The surface that this nanobody covered on its target, a Velvet domain-containing protein from Mortierellaceae, consisted mostly of β-strands, bordered by loops and a small piece of helix. Nonpolar side chains lay there among polar and charged ones. All the structures described here were computed, as was every verdict on whether a mutation strengthened, weakened or preserved binding; nothing was measured.

Target sequence: MTFESVGGRIIISQAGGVTSPDSRITVRLVDMSRPEAGGITVSRQVILTGPRGRPFPIEFKILFDSQVYNPEKKYALSARIEEMTGDERLQYISAYHHPLPMNGRTLYGINILVQTIC

Starting nanobody sequence: QVQLVESGGGVVQAGGSLRLSCAASGSFFIMIEMAWYRQAPGNVRRLVAAISGLDGEPNYEDSVRGRFTISRDNAENTVSLQMNSLKPEDTAIYYCNVFAFIRSKGRAEDSWGQGTQVTVSS

A model of the two together, with the target as the first chain:
């Protein structure tokens, strides 16, 4: 059993940004074979930003079991950031899918661009 | 499907301790992330603590950091939440969550426990 990883940074177009406080960041590794539901999530990482938020860039590292990887499938990454203050406040930072040439081995240096929903 | 069985809730006085436990069972799954959420009356369900099923790195909401400890037992497919120095504001229904890859479906899914009540009296 061997764990591999896909890693990199979550970035915004403007330097020096900070997430909202008390937010949840979710980065997903997605199998794009069935795109009708936005892909099939095969792994994820959740990161909490804390009371002052978290400055960009935000490093991520999704671990996956090599048995999850299928070389005949296409994979992508997405990220979203949701405020969790007040129990009803959901803010989304848009993410887009990045096609990945995966071979079942660790892959680093991936940038995921997110945008504020304002 | 991954089936979850929660235990350990109850009533305790402020300053007391409780330990929640959640056992996951099913065939042919790989646990990616295990977590505890809580929901107070009239509020949305909020993440309290999470732990990676793969490398064991924990993650806490700031209001519980230093008081709560999430842990896992991979051999027993269990996740636990040790809750110390409990406060009345910790009163909620606590839900176990497991995010697991289901090999027969070729996808990862969230599974949720039925919830266990924790009540902290002053």
């Amino acid at each position: 059993m061997t764990f591999e990883s896909v890693g990199g940074r979550i970035i915004i177009s403007q330097a020096g940004g900070v997430t909202s406080p008390d937010s949840r960041i979710t980065v997903r590794l997605v199998d794009m074979s069935r795109p009708e539901a936005g892909g099939i999530t095969v792994s994820r990482q959740v990161i909490l930003t804390g009371p002052r938020g978290r400055p960009f860039p935000i490093e991520f590292k999704i671990l996956f079991d090599s048995q999850v990887y299928n070389p005949e499938k296409k994979y992508a990454l997405s990220a979203r950031i949701e405020e969790m203050t007040g129990d009803e406040r959901l803010q989304y930072i848009s993410a887009y899918h990045h096609p990945l040439p995966m071979n079942g081995r660790t892959l680093y240096g991936i940038n995921i661009l997110v945008q504020t929903i304002c | 499907q991954v089936q979850l069985v929660e235990s350990g809730g109850g009533v305790v006085q402020a300053g007391g301790s409780l330990r929640l436990s959640c056992a996951a069972s099913g065939s042919f799954f790989i646990m990616i992330e295990m977590a505890w959420y809580r929901q107070a009356p009239g509020n949305v369900r909020r993440l309290v603590a999470a732990i990676s099923g793969l490398d064991g790195e924990p993650n806490y909401e700031d209001s519980v950091r230093g008081r709560f400890t999430i842990s896992r037992d991979n051999a027993e497919n269990t996740v636990s939440l040790q809750m110390n120095s409990l406060k009345p504001e910790d009163t909620a229904i606590y839900y176990c969550n497991v995010f697991a890859f289901i090999r027969s479906k070729g996808r990862a899914e969230d599974s949720w426990g039925q919830g266990t009540q924790v009540t902290v009296s002053s």

Residues are numbered sequentially along each chain, without an antibody numbering scheme. Each mutant was made from the best design so far, called the template, and compared with it. The starting nanobody was the first template.

The first mutant changed I to W at position 32, in CDR1, where the isoleucine rested against target S43. Predicted affinity worsened, and the model could not place the mutant reliably. A bulky indole probably did not fit so close to the target's strand.

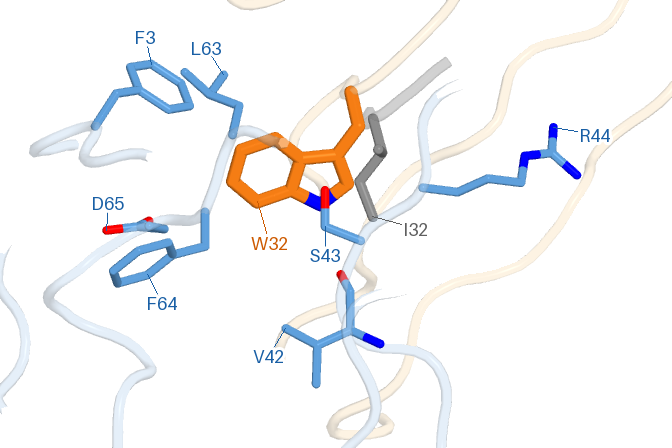
I to W at position 32 near target V42, S43 and R44, with the old side chain gray, the new one orange and target residues blue. The close-ups each come from a single predicted structure, whose polar contacts are dashed; the description keeps to bonds found in a majority of the models.

Also in CDR1, I to K at position 30 replaced a side chain that lay against target D65. This mutant was predicted to perform on par with the template, which was retained. The lysine leaned on target F3 and formed no salt bridge with D65, so it seems merely to have traded one modest contact for another.

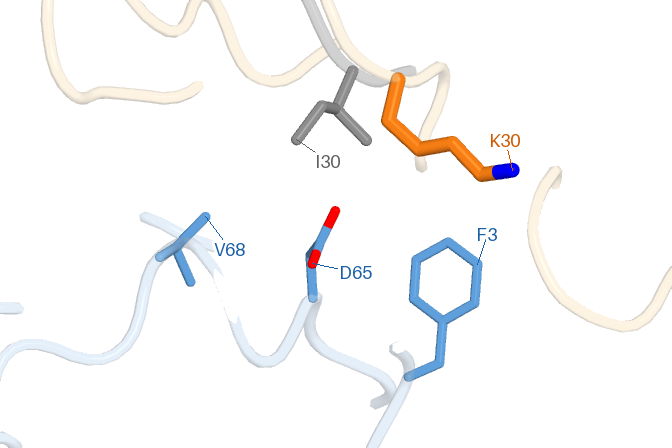
I to K at position 30, with target F3, D65 and V68.

In CDR2, L to F at position 54 altered a residue nestled against target F3, L63 and F64. The prediction was a large gain in affinity. The phenylalanine kept those partners and also reached target M1 and D65, suggesting that a broad aromatic ring covered this largely hydrophobic patch more fully. Elsewhere, binder I30 met target M1 and binder R46 formed a salt bridge with target D22, while binder I32 and E33 lost hold of target S43 and V46, respectively. This mutant became the template.

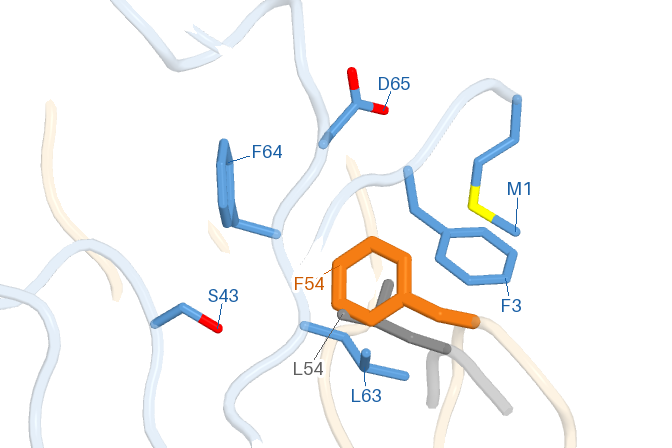
L to F at position 54, with target M1, F3, S43, L63, F64 and D65.

The next mutation was F to I at position 101, in CDR3, where the ring sat against target V42 and V68. Computed affinity fell sharply, and no dependable binding arrangement emerged. Isoleucine is hydrophobic too, but its shorter, branched shape may have failed to span the valines.

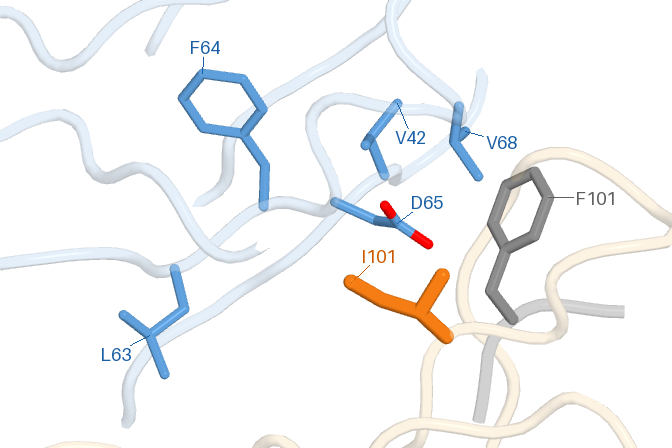
F to I at position 101, with target V42, V68 and L63 through D65.

One mutant combined F to L at position 54, N to G at position 59 and F to Y at position 99. Binder F54 covered the patch around target F3, N59 grazed target V46, I47 and L48, and F99 lay along target T41, S43 and R44. The mutant was predicted to do far worse than the template, and its placement was uncertain. Leucine at 54 had supported a bound model in the starting design, so the other mutations probably contributed, though their shares could not be separated.

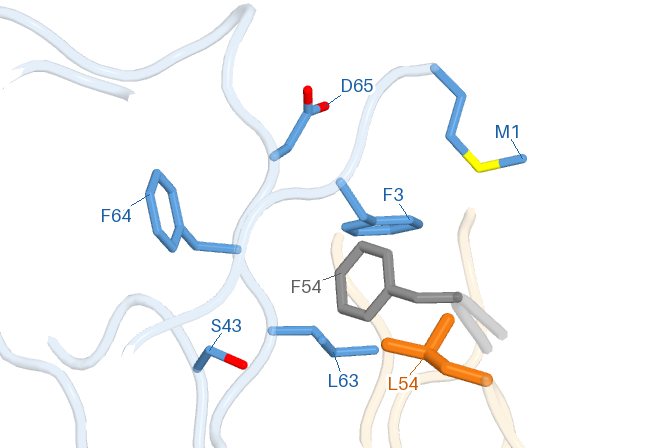
F to L at position 54, with target M1, F3, S43 and L63 through D65.

A to V at position 108 changed a CDR3 residue that touched target V42 and shared a backbone-to-backbone hydrogen bond with target T41. The calculation indicated a large loss of affinity and gave no trustworthy complex. Where backbones approach this closely, a larger side chain could push them apart.

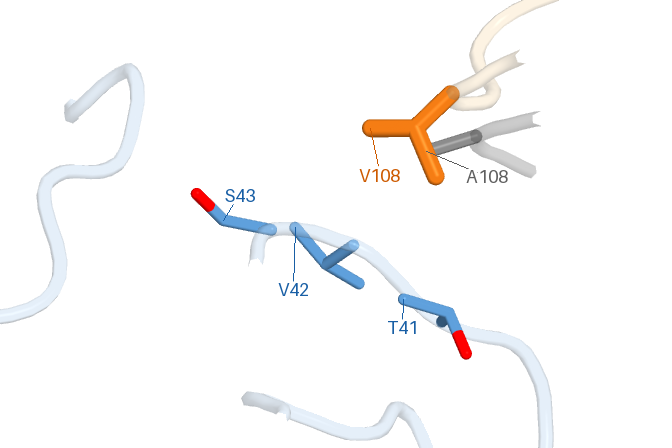
A to V at position 108, with target T41, V42 and S43.

In CDR2, D to E at position 55 lengthened a side chain in contact with target F3 and L63. Expected binding weakened greatly, and the nanobody had no well-defined position. Because the charge was unchanged, the aspartate's compact size or its influence on the loop probably mattered.

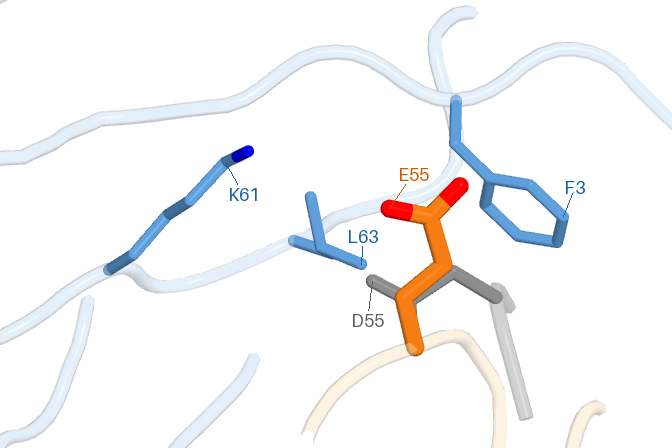
D to E at position 55, with target F3, K61 and L63.

F to N at position 99 exchanged the ring lying along target T41, S43 and R44 for a small amide. This mutant was modelled as a weaker binder than the template. The asparagine retained only target R44. Binder I32 and E33 regained their earlier contacts and A108 settled against target T41, while I30 left target M1. These adjustments apparently could not make up for the ring's coverage of the strand.

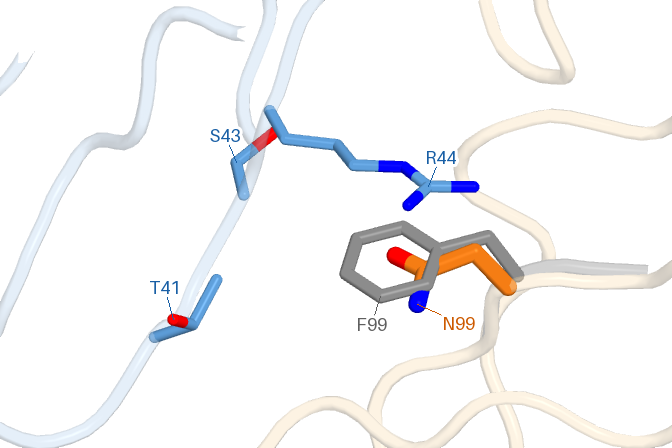
F to N at position 99, with target T41, S43 and R44.

F to T at position 101 replaced the ring bridging target V42 and V68. A large drop in affinity was predicted, with no credible bound structure. Threonine, like isoleucine, is short and branched, which strengthened the inference that this site needed a ring's reach.

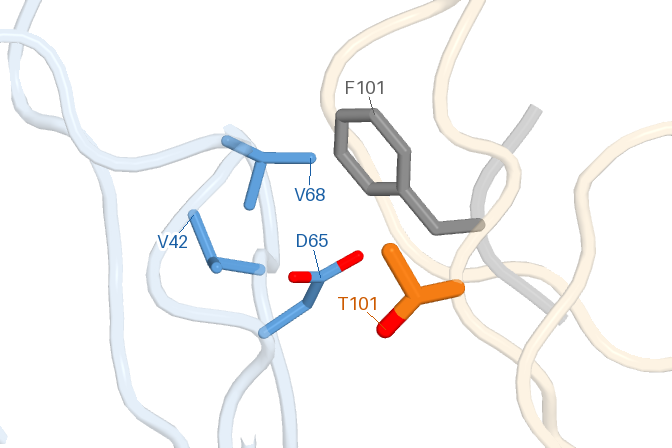
F to T at position 101, with target V42, D65 and V68.

S to T at position 52 added a methyl group to a CDR2 residue that only brushed target L63. Predicted affinity worsened greatly, and the binding mode was unresolved. So faint a contact did not explain the result; branching may have disturbed the loop carrying binder F54.

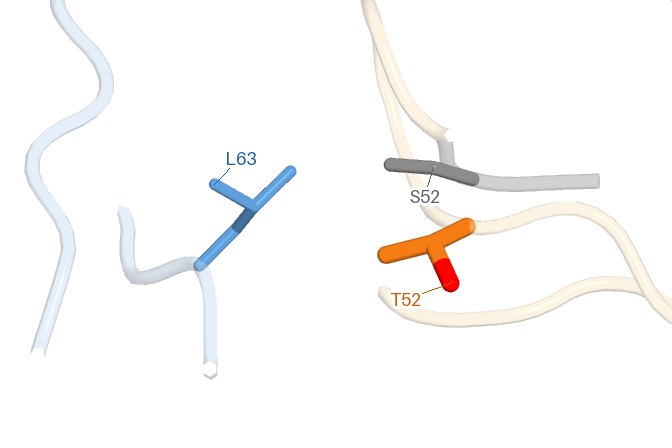
S to T at position 52, with target L63.

A to N at position 108 put an amide where alanine touched target V42 and bonded to the backbone of target T41. The mutant fell far below the template in computed binding and could not be positioned with confidence. Since polar asparagine fared like nonpolar valine, size was the likelier problem.

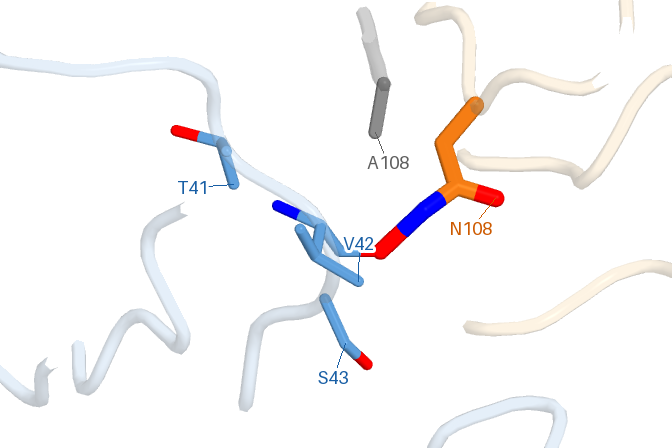
A to N at position 108, with target T41, V42 and S43.

Another mutant joined I to Q at position 32, F to N at position 54 and G to V at position 106. Binder I32 skimmed target V42 through R44, F54 occupied the patch around target F3, and G106 lay at the fringe of target I40 and V42. The model indicated a large loss in affinity and found no reliable placement. Removing the ring at 54 was a plausible cause, but it was not isolated.

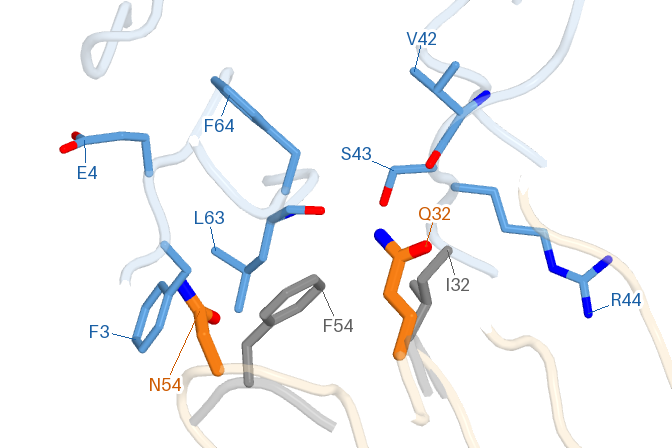
F to N at position 54 and I to Q at position 32, overlaid on the template's pose, with target F3, E4, V42 through R44, L63 and F64.

D to R at position 55 reversed the charge beside target F3 and L63. Binding was predicted to weaken severely, and no convincing complex formed in the model. Longer side chains of either charge had now fared poorly here, pointing toward a constraint of space or loop shape.

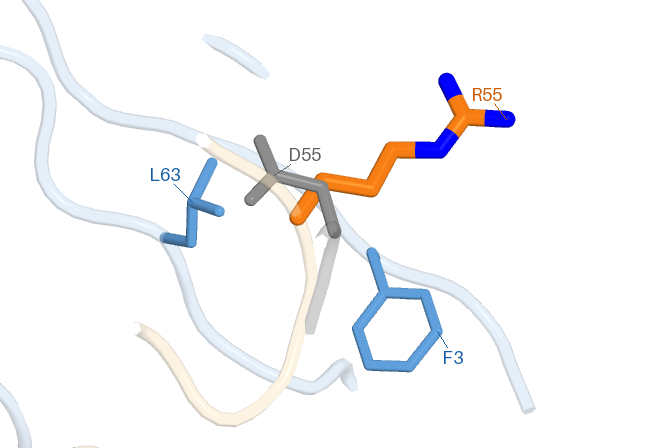
D to R at position 55, with target F3 and L63.

The following mutant carried F to E at position 29, F to W at position 54 and F to Y at position 99. Binder F29 had no consistent partner on the target, whereas F54 lay on the patch around target F3, and F99 along target T41, S43 and R44. Its expected affinity was far below the template's, and its orientation was uncertain. The enlarged rings may have crowded the interface, or the new charge may have unsettled CDR1.

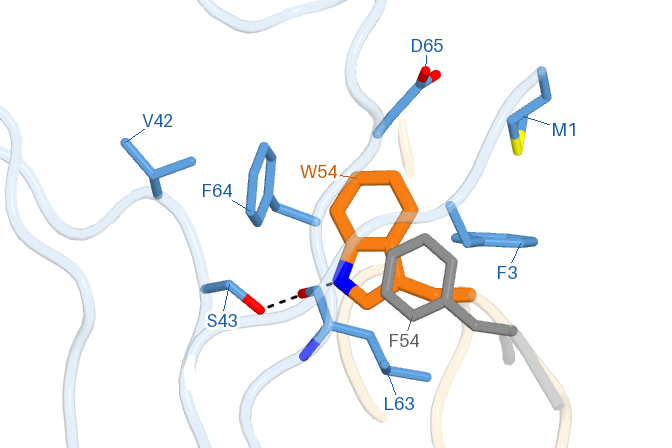
F to W at position 54, with target M1, F3, V42, S43 and L63 through D65.

G to A at position 53 added a methyl group to a CDR2 residue in glancing contact with target M1. The prediction was a gain in affinity. The alanine still only grazed M1, but binder V44 met target E88 and binder R103 recovered a hydrogen bond to target Q67, while binder I30 and D55 parted from target M1 and F3, respectively. The benefit was probably indirect, perhaps from stiffening the loop beside F54. This mutant became the template.

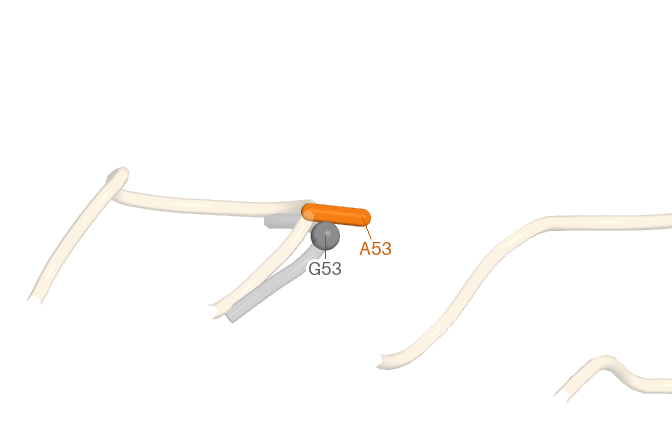
G to A at position 53, with no target residue near enough to be drawn.

Next came N to L at position 59, F to Y at position 101 and R to I at position 103, all together. Binder N59 was by then hydrogen-bonded to the backbone of target V46, F101 touched target V42 and V68, and R103 bonded to target Q67. Predicted affinity improved. L59 lay against target V46 and L48, Y101 kept both valines, and I103 made no lasting contact. Added hydrophobic contact at 59 may have outweighed the lost hydrogen bonds, although no mutation could be credited alone. All three were carried into the new template.

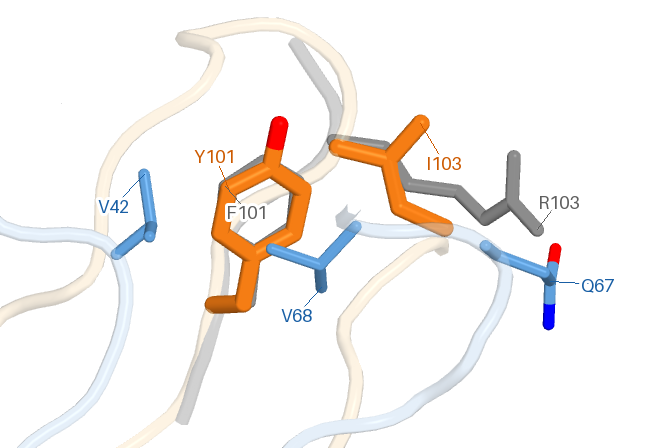
F to Y at position 101 and R to I at position 103, with target V42, Q67 and V68.

A further mutant combined I to V at position 32, L to Y at position 59 and G to T at position 106. Binder I32 rested on target S43, L59 on target V46 and L48, and G106 just reached target I40 and V42. It was predicted to perform far worse than the template. Binder V32 only skimmed target S43 and R44, and T106 remained marginal near target I40, V42 and K73. Y59 touched target V46 and hydrogen-bonded to its backbone, but lost L48. Looser packing or the loss of a flexible glycine could have been responsible.

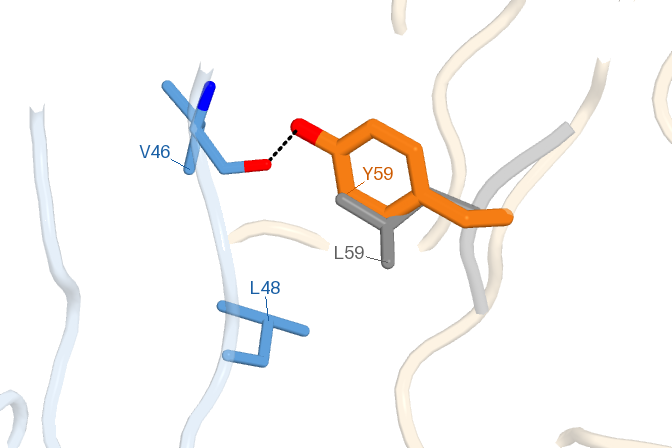
L to Y at position 59, with target V46 and L48.

A to H at position 108 placed a ring where alanine met target V42 and paired with the backbone of target T41. The computed result was a large loss of affinity, without a dependable pose. As with valine and asparagine, there seemed to be too little room.

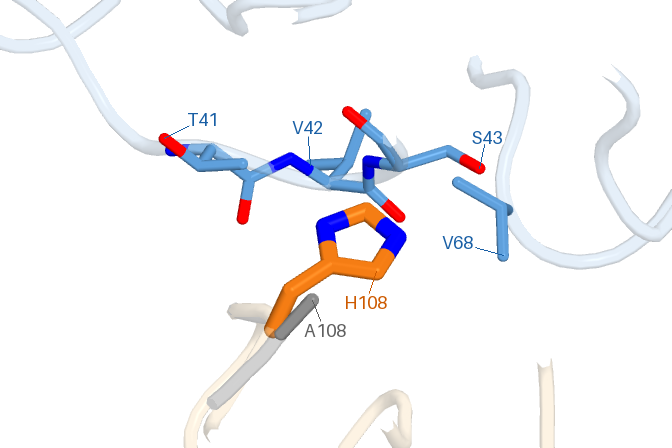
A to H at position 108, overlaid on the template's pose, with target T41, V42, S43 and V68.

Another combination was F to Y at position 54, F to E at position 99 and G to I at position 106. Binder F54 covered the patch around target F3, F99 lay against target S43 and R44, and G106 brushed target I40 and V42. Predicted affinity worsened greatly, and the model settled on no clear placement. Any attraction between the glutamate and target R44 was apparently insufficient, but the cause could not be assigned to one mutation.

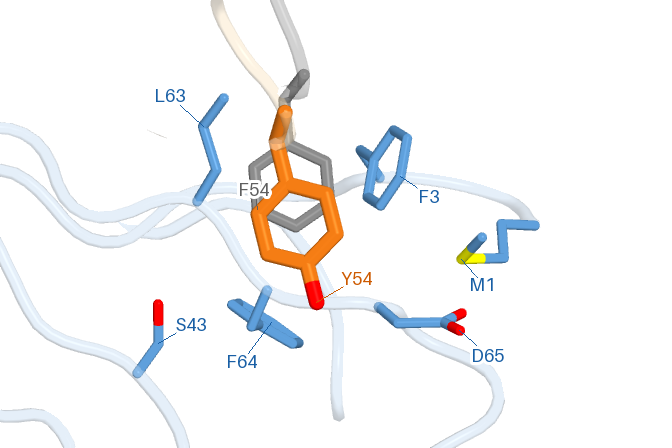
F to Y at position 54, with target M1, F3, S43 and L63 through D65.

The best design was therefore the template carrying A53, F54, L59, Y101 and I103. It was predicted to bind far better than the starting nanobody, and its interface was modelled with confidence.

Final nanobody sequence: QVQLVESGGGVVQAGGSLRLSCAASGSFFIMIEMAWYRQAPGNVRRLVAAISAFDGEPLYEDSVRGRFTISRDNAENTVSLQMNSLKPEDTAIYYCNVFAYIISKGRAEDSWGQGTQVTVSS

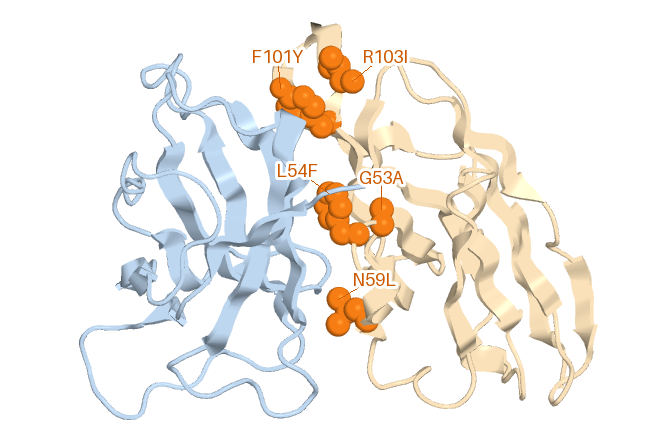
The whole final complex, with the target pale blue, the binder pale orange and the side chains that differ from the start shown as orange spheres.

Taken together, the predictions favored nonpolar surfaces closely fitted to the target's strands. The clearest preference was for phenylalanine at binder position 54, covering target M1, F3 and L63 through D65. They also favored an aromatic ring at 101, across target V42 and V68, and phenylalanine at 99, along target S43 and R44. Leucine at 59 suited target V46 and L48, though its support came only from combined mutations. Around these contacts, the final model retained a backbone hydrogen bond from binder A108 to target T41 and a salt bridge from binder D110 to target R44, while framework residues V44, R46, L47 and D62 extended the footprint.

Small side chains were favored beside the rings: serine at 52, alanine at 53 and aspartate at 55, as well as alanine at 108. Position 30 tolerated lysine, and the hydrogen bond from 103 appeared dispensable. The predictions argued against enlarging 32, 52, 55 or 108, and against giving up the rings at 99 or 101. Replacing F54 or G106 also looked unpromising, although those mutations were only tried alongside others.